Scientist: The starting design is a nanobody against a bacterial GTP cyclohydrolase.

Target: MFLVLTTYAKGMEEVDKFLPAHSAFLDKYYAQKKIIFSGRRNPRVGGAILFRVETEDEVKAILAEDPFRVNGITECEYYEIIPTKYDEEFAGFLPSRRRTLAVRKGGA

Starting nanobody: EVQLQASGGGLVQAGGSLRLSCAASRSISDFYYMGWYRQAPGKQRELVASIFDDGSINYPDSVKGRFAISRDNAENTVYLQMNSLKPEDTAVYYCNTGAYGEGTFWGQGTQVTVSS

Backbone model:
């Protein structure tokens, strides 16, 4: 599972110019069940995306399609997260290996 | 789901004013942003104005000081006041919104034509 933190490298005019296209890109990968959530950071300096994918290379390939990346709007930091504790309602978002572990643990 | 109805376009002489309206099918307090975009023939769509739920507003330099975005929560409507219009402002104007948990929605365009 990968957390990507984005930071805007351009002004808000450029960000807002591409915001609808960026949102459509996110919708594509939500439909494929590859994004769990995405959000605006507060203060508005960038965003965060939690990916339901297994490799950093896949995350980079997905983000290569992002209009923000294509237009140089964002710089990305990539963090692989291995969930060790989580709410029961989050279990459905885990990779299959983690979901199997969570079901056995939650069954206790 | 959100339906947006953009209106208020038309033919105006250079130096004139128009007010565009974008009426939403539900409360605009559910939106994290609303924006106006325009597209002239043969050109890429460009930002005209954006307003976020925290009240922040952005304009490109090409319209700054001439255009003003505002919202009226009671009427579920976002406005674009366009003053000192130039022939270069001729375009189809579109409103766009982002709703929490639902993504983005586009209104149909309204034509603005500025004659010299």
């Amino acid at each position: 599972m990968f957390l990507v933190l984005t930071t805007y490298a351009k002004g808000m005019e450029e960000v807002d110019k591409f915001l609808p296209a960026h949102s459509a890109f996110l919708d594509k990968y939500y439909a494929q069940k590859k994004i769990i959530f995405s959000g605006r950071r507060n203060p508005r300096v960038g965003g965060a995306i939690l990916f339901r994918v297994e490799t950093e290379d896949e995350v980079k390939a997905i983000l290569a399609e992002d209009p923000f990346r294509v237009n140089g709007i964002t710089e990305c930091e990539y963090y692989e997260i291995i969930p060790t504790k989580y709410d029961e309602e989050f279990a459905g978002f885990l990779p299959s290996r983690r979901r199997t572990l969570a079901v056995r643990k939650g069954g206790a | 789901e959100v339906q947006l109805q953009a209106s208020g376009g038309g033919l105006v002489q250079a130096g004139g004013s128009l007010r565009l309206s974008c009426a939403a099918s539900r409360s605009i307090s559910d939106f994290y942003y609303m924006g106006w975009y325009r597209q002239a023939p043969g050109k890429q769509r460009e930002l005209v104005a954006s307003i976020f739920d925290d009240g922040s507003i952005n304009y490109p330099d090409s319209v700054k000081g001439r255009f003003a975005i505002s919202r009226d929560n009671a009427e579920n409507t976002v406005y674009l006041q366009m003053n000192s219009l130039k022939p270069e402002d001729t375009a189809v104007y579109y409103c766009n919104t982002g709703a929490y948990g639902e993504g983005t929605f586009w209104g149909q365009g309204t034509q603005v034509t500025v004659s010299s």

How does it sit?

Colleague: Mostly along a helical stretch of the target. Numbering each chain sequentially, the binder's framework residues Y37, L47, P60 and W106 cover target E13, D16, K17 and P20. In CDR2, S50 and N58 hydrogen-bond to target D16, F52 lies against D16, L19, R40 and R44, and D53 forms a salt bridge with R40. CDR1's Y33 meets target L19, while CDR3 reaches P20 and S23. Every structure and effect here comes from a computer model of the interface, not from measurement.

Scientist: What is the expected binding outcome of Y33->F with G98->L?

Colleague: Improved binding is predicted, so both are kept. In CDR1, F33 retains the contact with target L19 and adds D16, which binder F52 gives up. In CDR3, G98 has no steady partner, whereas L98 rests on target L19 and S23. More buried nonpolar surface may explain the gain, but neither replacement can take sole credit.

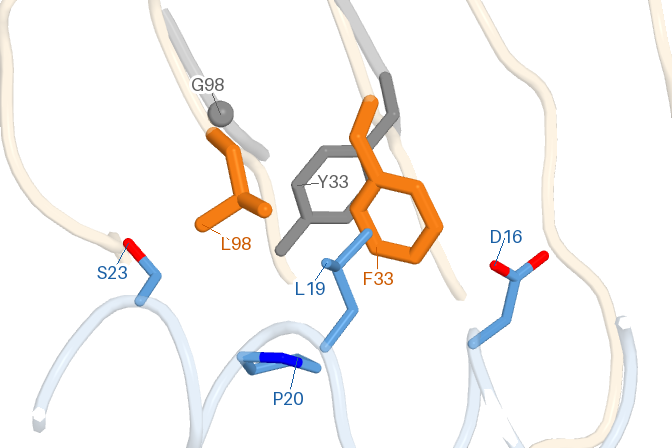
Y33->F and G98->L near target D16, L19, P20 and S23, with old side chains gray, new ones orange and target residues blue. In every panel, a dashed line is a polar contact in that particular model; only those that persist from model to model count as bonds in the text.

Scientist: What does L98->I do to affinity?

Colleague: Nothing meaningful is predicted. Isoleucine meets the same target L19 and S23, suggesting that branching matters little here. L98 stays.

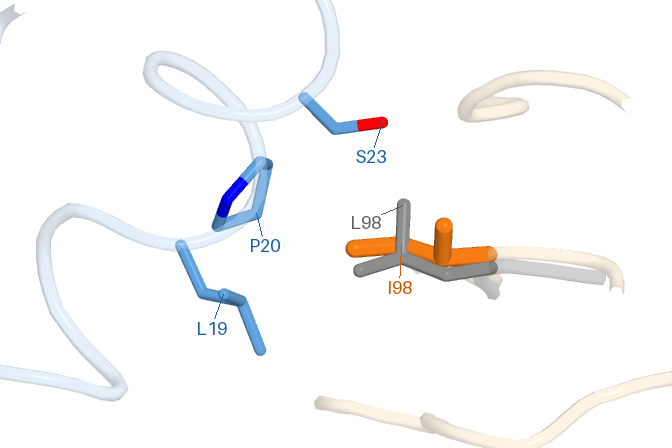
L98->I beside target L19, P20 and S23.

Scientist: How does F52->Q with L98->Y stack up against the best design so far?

Colleague: Far behind it in predicted binding. Q52 hydrogen-bonds to target R40 and R44 but loses phenylalanine's contact with L19, while Y98 keeps leucine's partners. Elsewhere, binder Y32 and N58 gain contacts, but Y37 and L47 slip off target K17. The new hydrogen bonds may not repay the lost packing, though either replacement could be responsible.

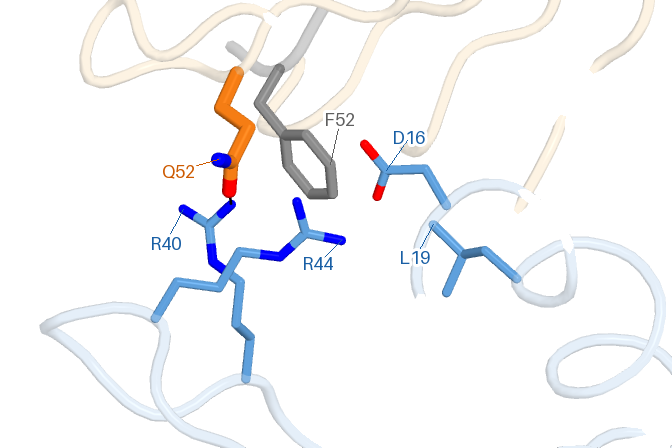
F52->Q among target D16, L19, R40 and R44.

Scientist: Good or bad for binding: F33->K with G103->Y?

Colleague: Very bad, by prediction, and the model cannot place this mutant reliably. Lysine puts a charge where F33 covers target L19 and D16. Tyrosine adds bulk where CDR3's G103 only grazes target D27. Either might disrupt the fit.

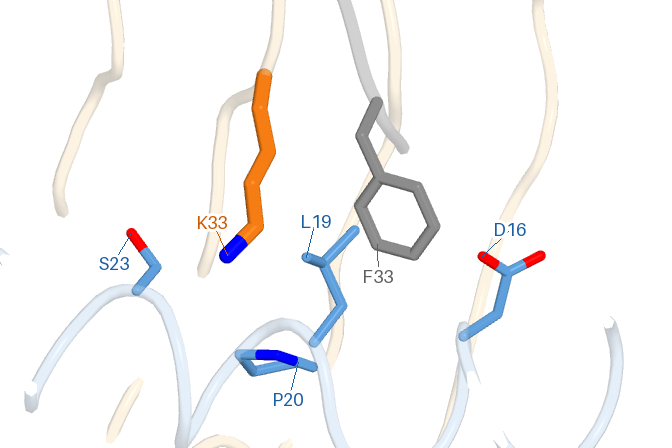
F33->K near target D16, L19, P20 and S23.

Scientist: What should we expect from L98->G with T104->S?

Colleague: Predicted binding is about unchanged, so neither is kept. Position 98 loses its hold on target L19 and S23. However, S104 makes a backbone hydrogen bond with S23, which threonine only brushes, and binder F52 regains target D16. Either those changes compensate, or L98 contributes little.

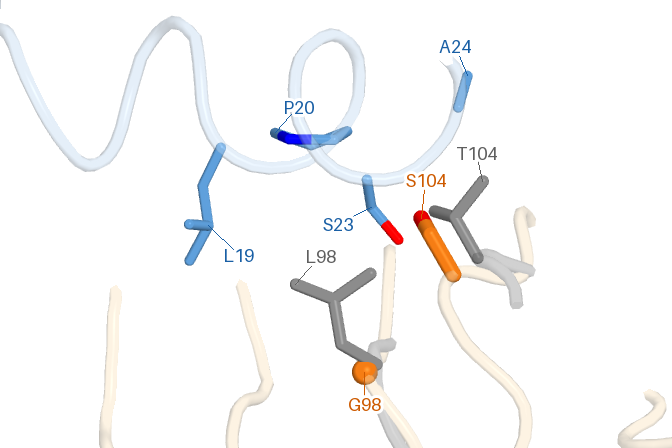
T104->S and L98->G near target L19, P20, S23 and A24.

Scientist: What do D53->E and L98->Y do to affinity?

Colleague: They lower it sharply in the prediction, leaving no dependable pose. Glutamate keeps the charge that pairs D53 with target R40, but its extra length might misplace that salt bridge. Tyrosine at 98 is an equally plausible cause, having appeared in another poor mutant.

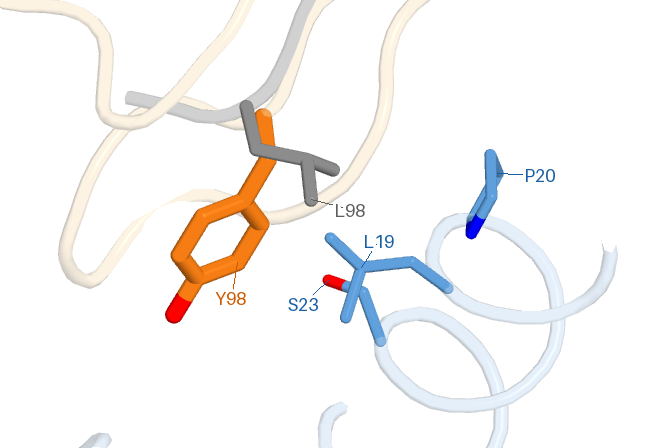
L98->Y near target L19, P20 and S23, laid onto the earlier design's pose.

Scientist: How does N58->Y with L98->Y compare with the best design so far?

Colleague: Its modelled binding falls far behind, and its placement is uncertain. A large ring at 58 could break asparagine's hydrogen bond to target D16. With Y98 present again, though, the blame cannot be assigned.

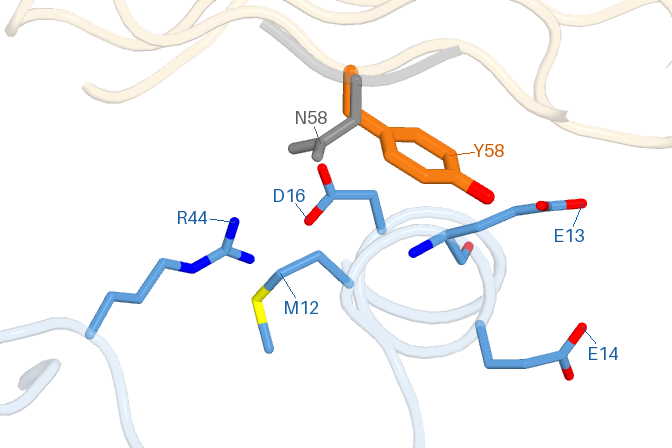
N58->Y near target M12, E13, E14, D16 and R44, laid onto the earlier design's pose.

Scientist: Is Y32->E with F52->D good or bad for binding?

Colleague: Very bad, the model predicts. D52 forms salt bridges with target R40 and R44 but gives up L19. In CDR1, E32 only skims R40, as tyrosine does, and binder T104 settles onto target S23. Exposed salt bridges must compete with water, so they may be a poor trade for nonpolar packing, although E32 could also contribute.

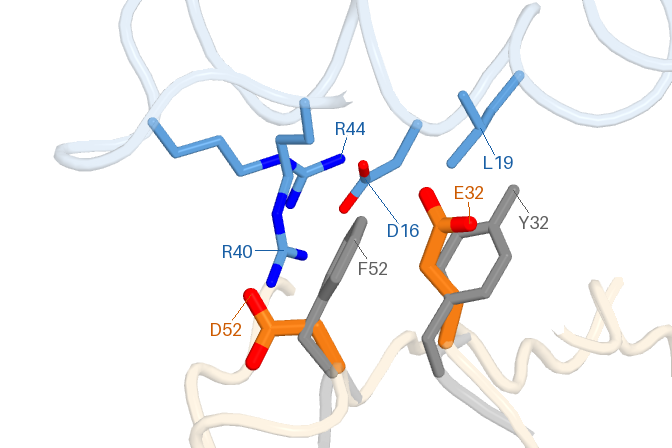
F52->D and Y32->E near target D16, L19, R40 and R44.

Scientist: What is the likely outcome of D53->T with Y100->K?

Colleague: Much weaker binding is predicted, with no trustworthy pose. Threonine cannot make D53's salt bridge to target R40, and lysine brings a positive charge where CDR3's Y100 lightly touches that same arginine. Both plausibly make R40 a less welcome neighbor.

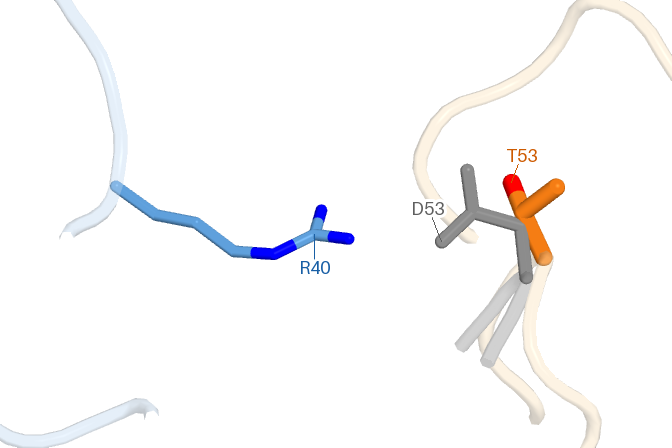
D53->T beside target R40, laid onto the earlier design's pose.

Scientist: What happens to affinity with S50->G and L98->G?

Colleague: Predicted affinity drops steeply, and the model finds no settled arrangement. The mutant lacks both the S50 hydroxyl that bonds to target D16 and the leucine covering L19 and S23. Since G98 is tolerated alongside S104, I suspect the serine loss, without being able to isolate it.

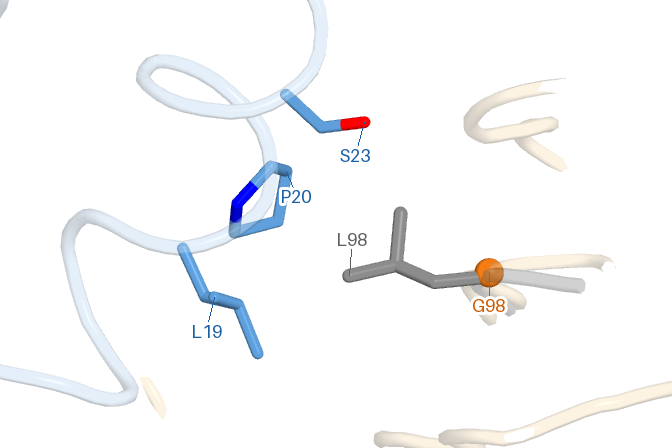
L98->G near target L19, P20 and S23.

Scientist: Where does F52->L with T104->G stand against the best design so far?

Colleague: Ahead of it in predicted binding, and both carry forward. L52 still lies against target R40 and R44 but leaves L19. G104 grazes target S23 and D27, without threonine's faint contacts to P20 and A24. The contacts don't explain the gain, though they suggest that position 52 need not reach L19.

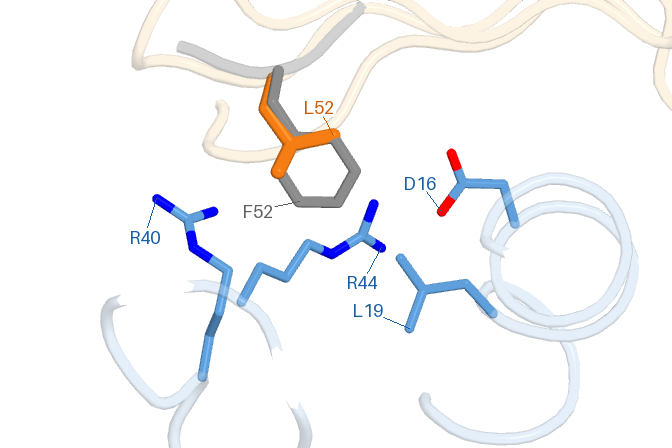
F52->L among target D16, L19, R40 and R44.

Scientist: Good or bad: S50->A with N58->Y?

Colleague: Very bad for computed binding, with no reliable pose. In the best design so far, both S50 and N58 hydrogen-bond to target D16, and N58 also touches M12. Alanine has no hydroxyl and tyrosine is much longer than asparagine, so D16 may be left covered without suitable partners.

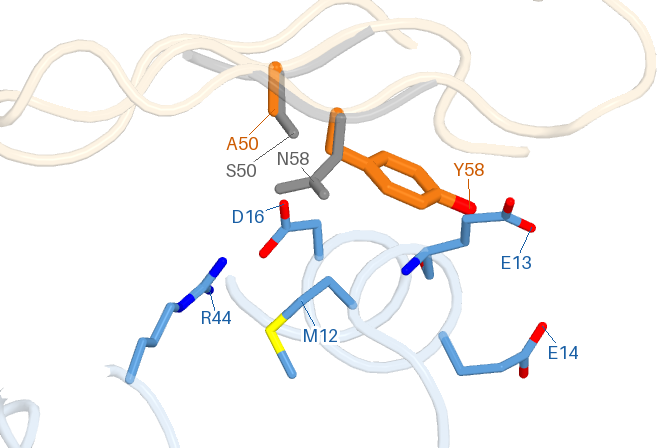
N58->Y and S50->A near target M12, E13, E14, D16 and R44, laid onto the earlier design's pose.

Scientist: What is expected of L98->G with G104->D?

Colleague: Greatly diminished binding is expected, and the model cannot dock this mutant convincingly. It removes leucine's contact with target L19 and S23 while placing an acid near target D27. This mutant alone cannot separate those effects.

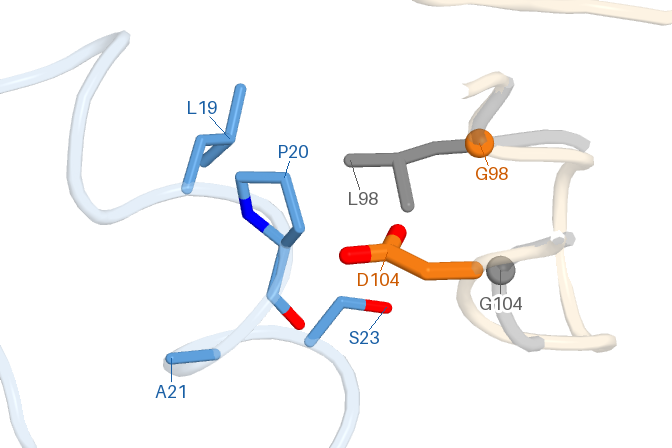
L98->G and G104->D near target L19, P20, A21 and S23, laid onto the earlier design's pose.

Scientist: What does G104->D do to affinity by itself?

Colleague: It lowers predicted affinity drastically, again without a credible pose, so aspartate is enough to account for the previous result. Glycine, serine and threonine are all tolerated here, and all are neutral. Repulsion from target D27, or the cost of burying a charge against the helix, would fit that pattern.

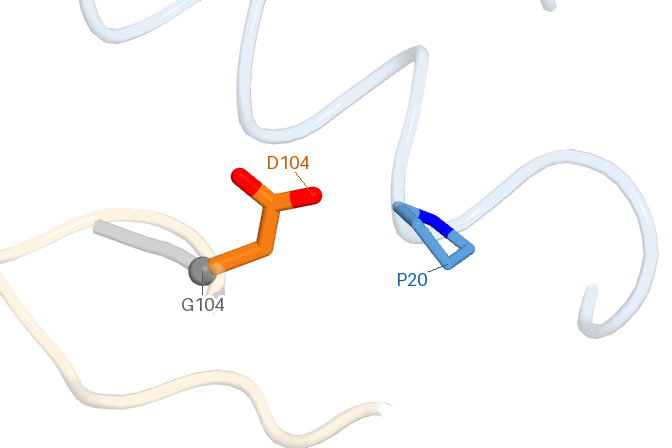
G104->D beside target P20, laid onto the earlier design's pose.

Scientist: How does S50->K measure up to the best design so far?

Colleague: Far behind on modelled binding, with its position unresolved. Lysine might seem a natural partner for target D16, but serine already sits snugly against it and donates a hydrogen bond. Taken with the glycine and alanine mutants, this suggests the site needs both small size and a hydroxyl.

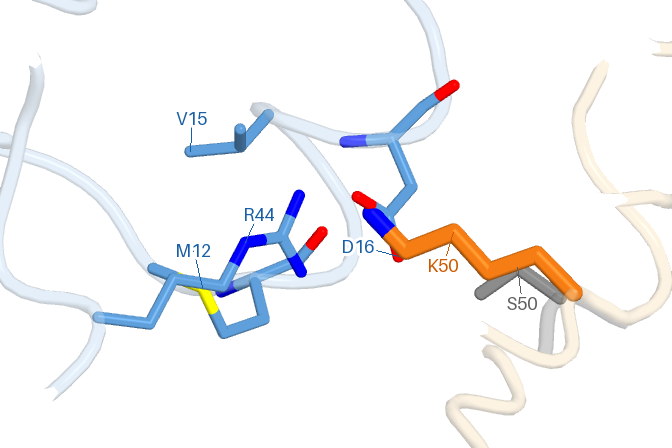
S50->K near target M12, V15, D16 and R44, laid onto the earlier design's pose.

Scientist: Is E102->R good or bad for binding?

Colleague: Good, according to the prediction, and it is kept. CDR3's E102 only brushes target D27, an acid like itself, whereas R102 lies against D27 and Y30. Binder G103 also gains a backbone hydrogen bond with D27, and L98 reaches target P20. Reversing the charge seems to let the loop settle onto the helix, despite the positive target K33 nearby.

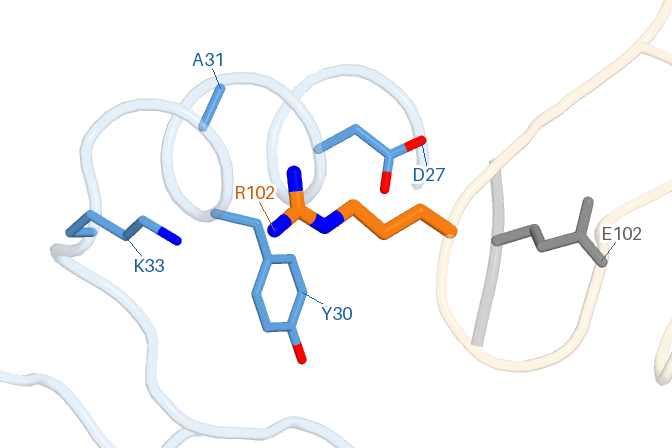
E102->R near target D27, Y30, A31 and K33.

Scientist: Which design is best overall?

Colleague: The one combining Y33->F, F52->L, G98->L, E102->R and T104->G. Its predicted binding is far better than the starting design's, and its interface is modelled with confidence.

Final nanobody: EVQLQASGGGLVQAGGSLRLSCAASRSISDFYFMGWYRQAPGKQRELVASILDDGSINYPDSVKGRFAISRDNAENTVYLQMNSLKPEDTAVYYCNTLAYGRGGFWGQGTQVTVSS

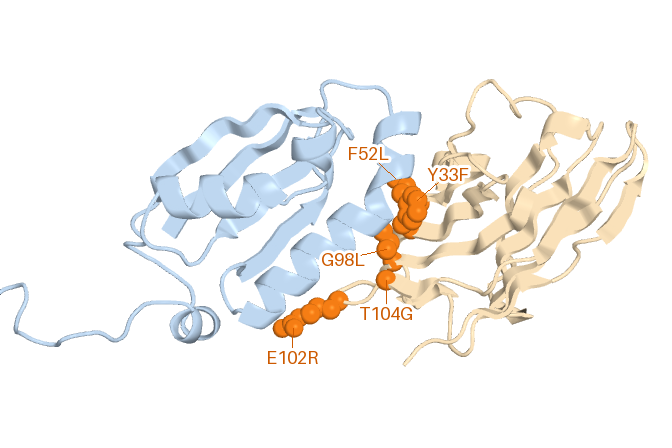
The whole final complex, with the target pale blue, the binder pale orange and side chains that differ from the start as orange spheres.

Scientist: So what does this target want from a binder?

Colleague: The predictions favor a small hydrogen-bond donor, binder S50, at target D16. Beside it they favor N58, which in the final design bonds to the backbone of target M12. Target L19 and P20 suit nonpolar cover from binder F33 and an aliphatic residue at 98, although the latter may be dispensable. Binder Y37, L47, P60, N96 and W106 also hold the helix, but are never varied.

Target R40 and R44 suit a hydrophobic side chain at binder 52, with the acids next door at D53 and D54, both paired with R40 in the final design. Around target D27 and Y30, the predictions favor arginine at binder 102 and small neutral residues at 103 and 104.

The clearest things to avoid are lysine at binder 50 and aspartate at 104, each damaging on its own in the model. Polar replacements at 52, lysine at 33, changes to D53 and tyrosine at 58 or 98 also look unfavorable, though that evidence comes only from paired replacements.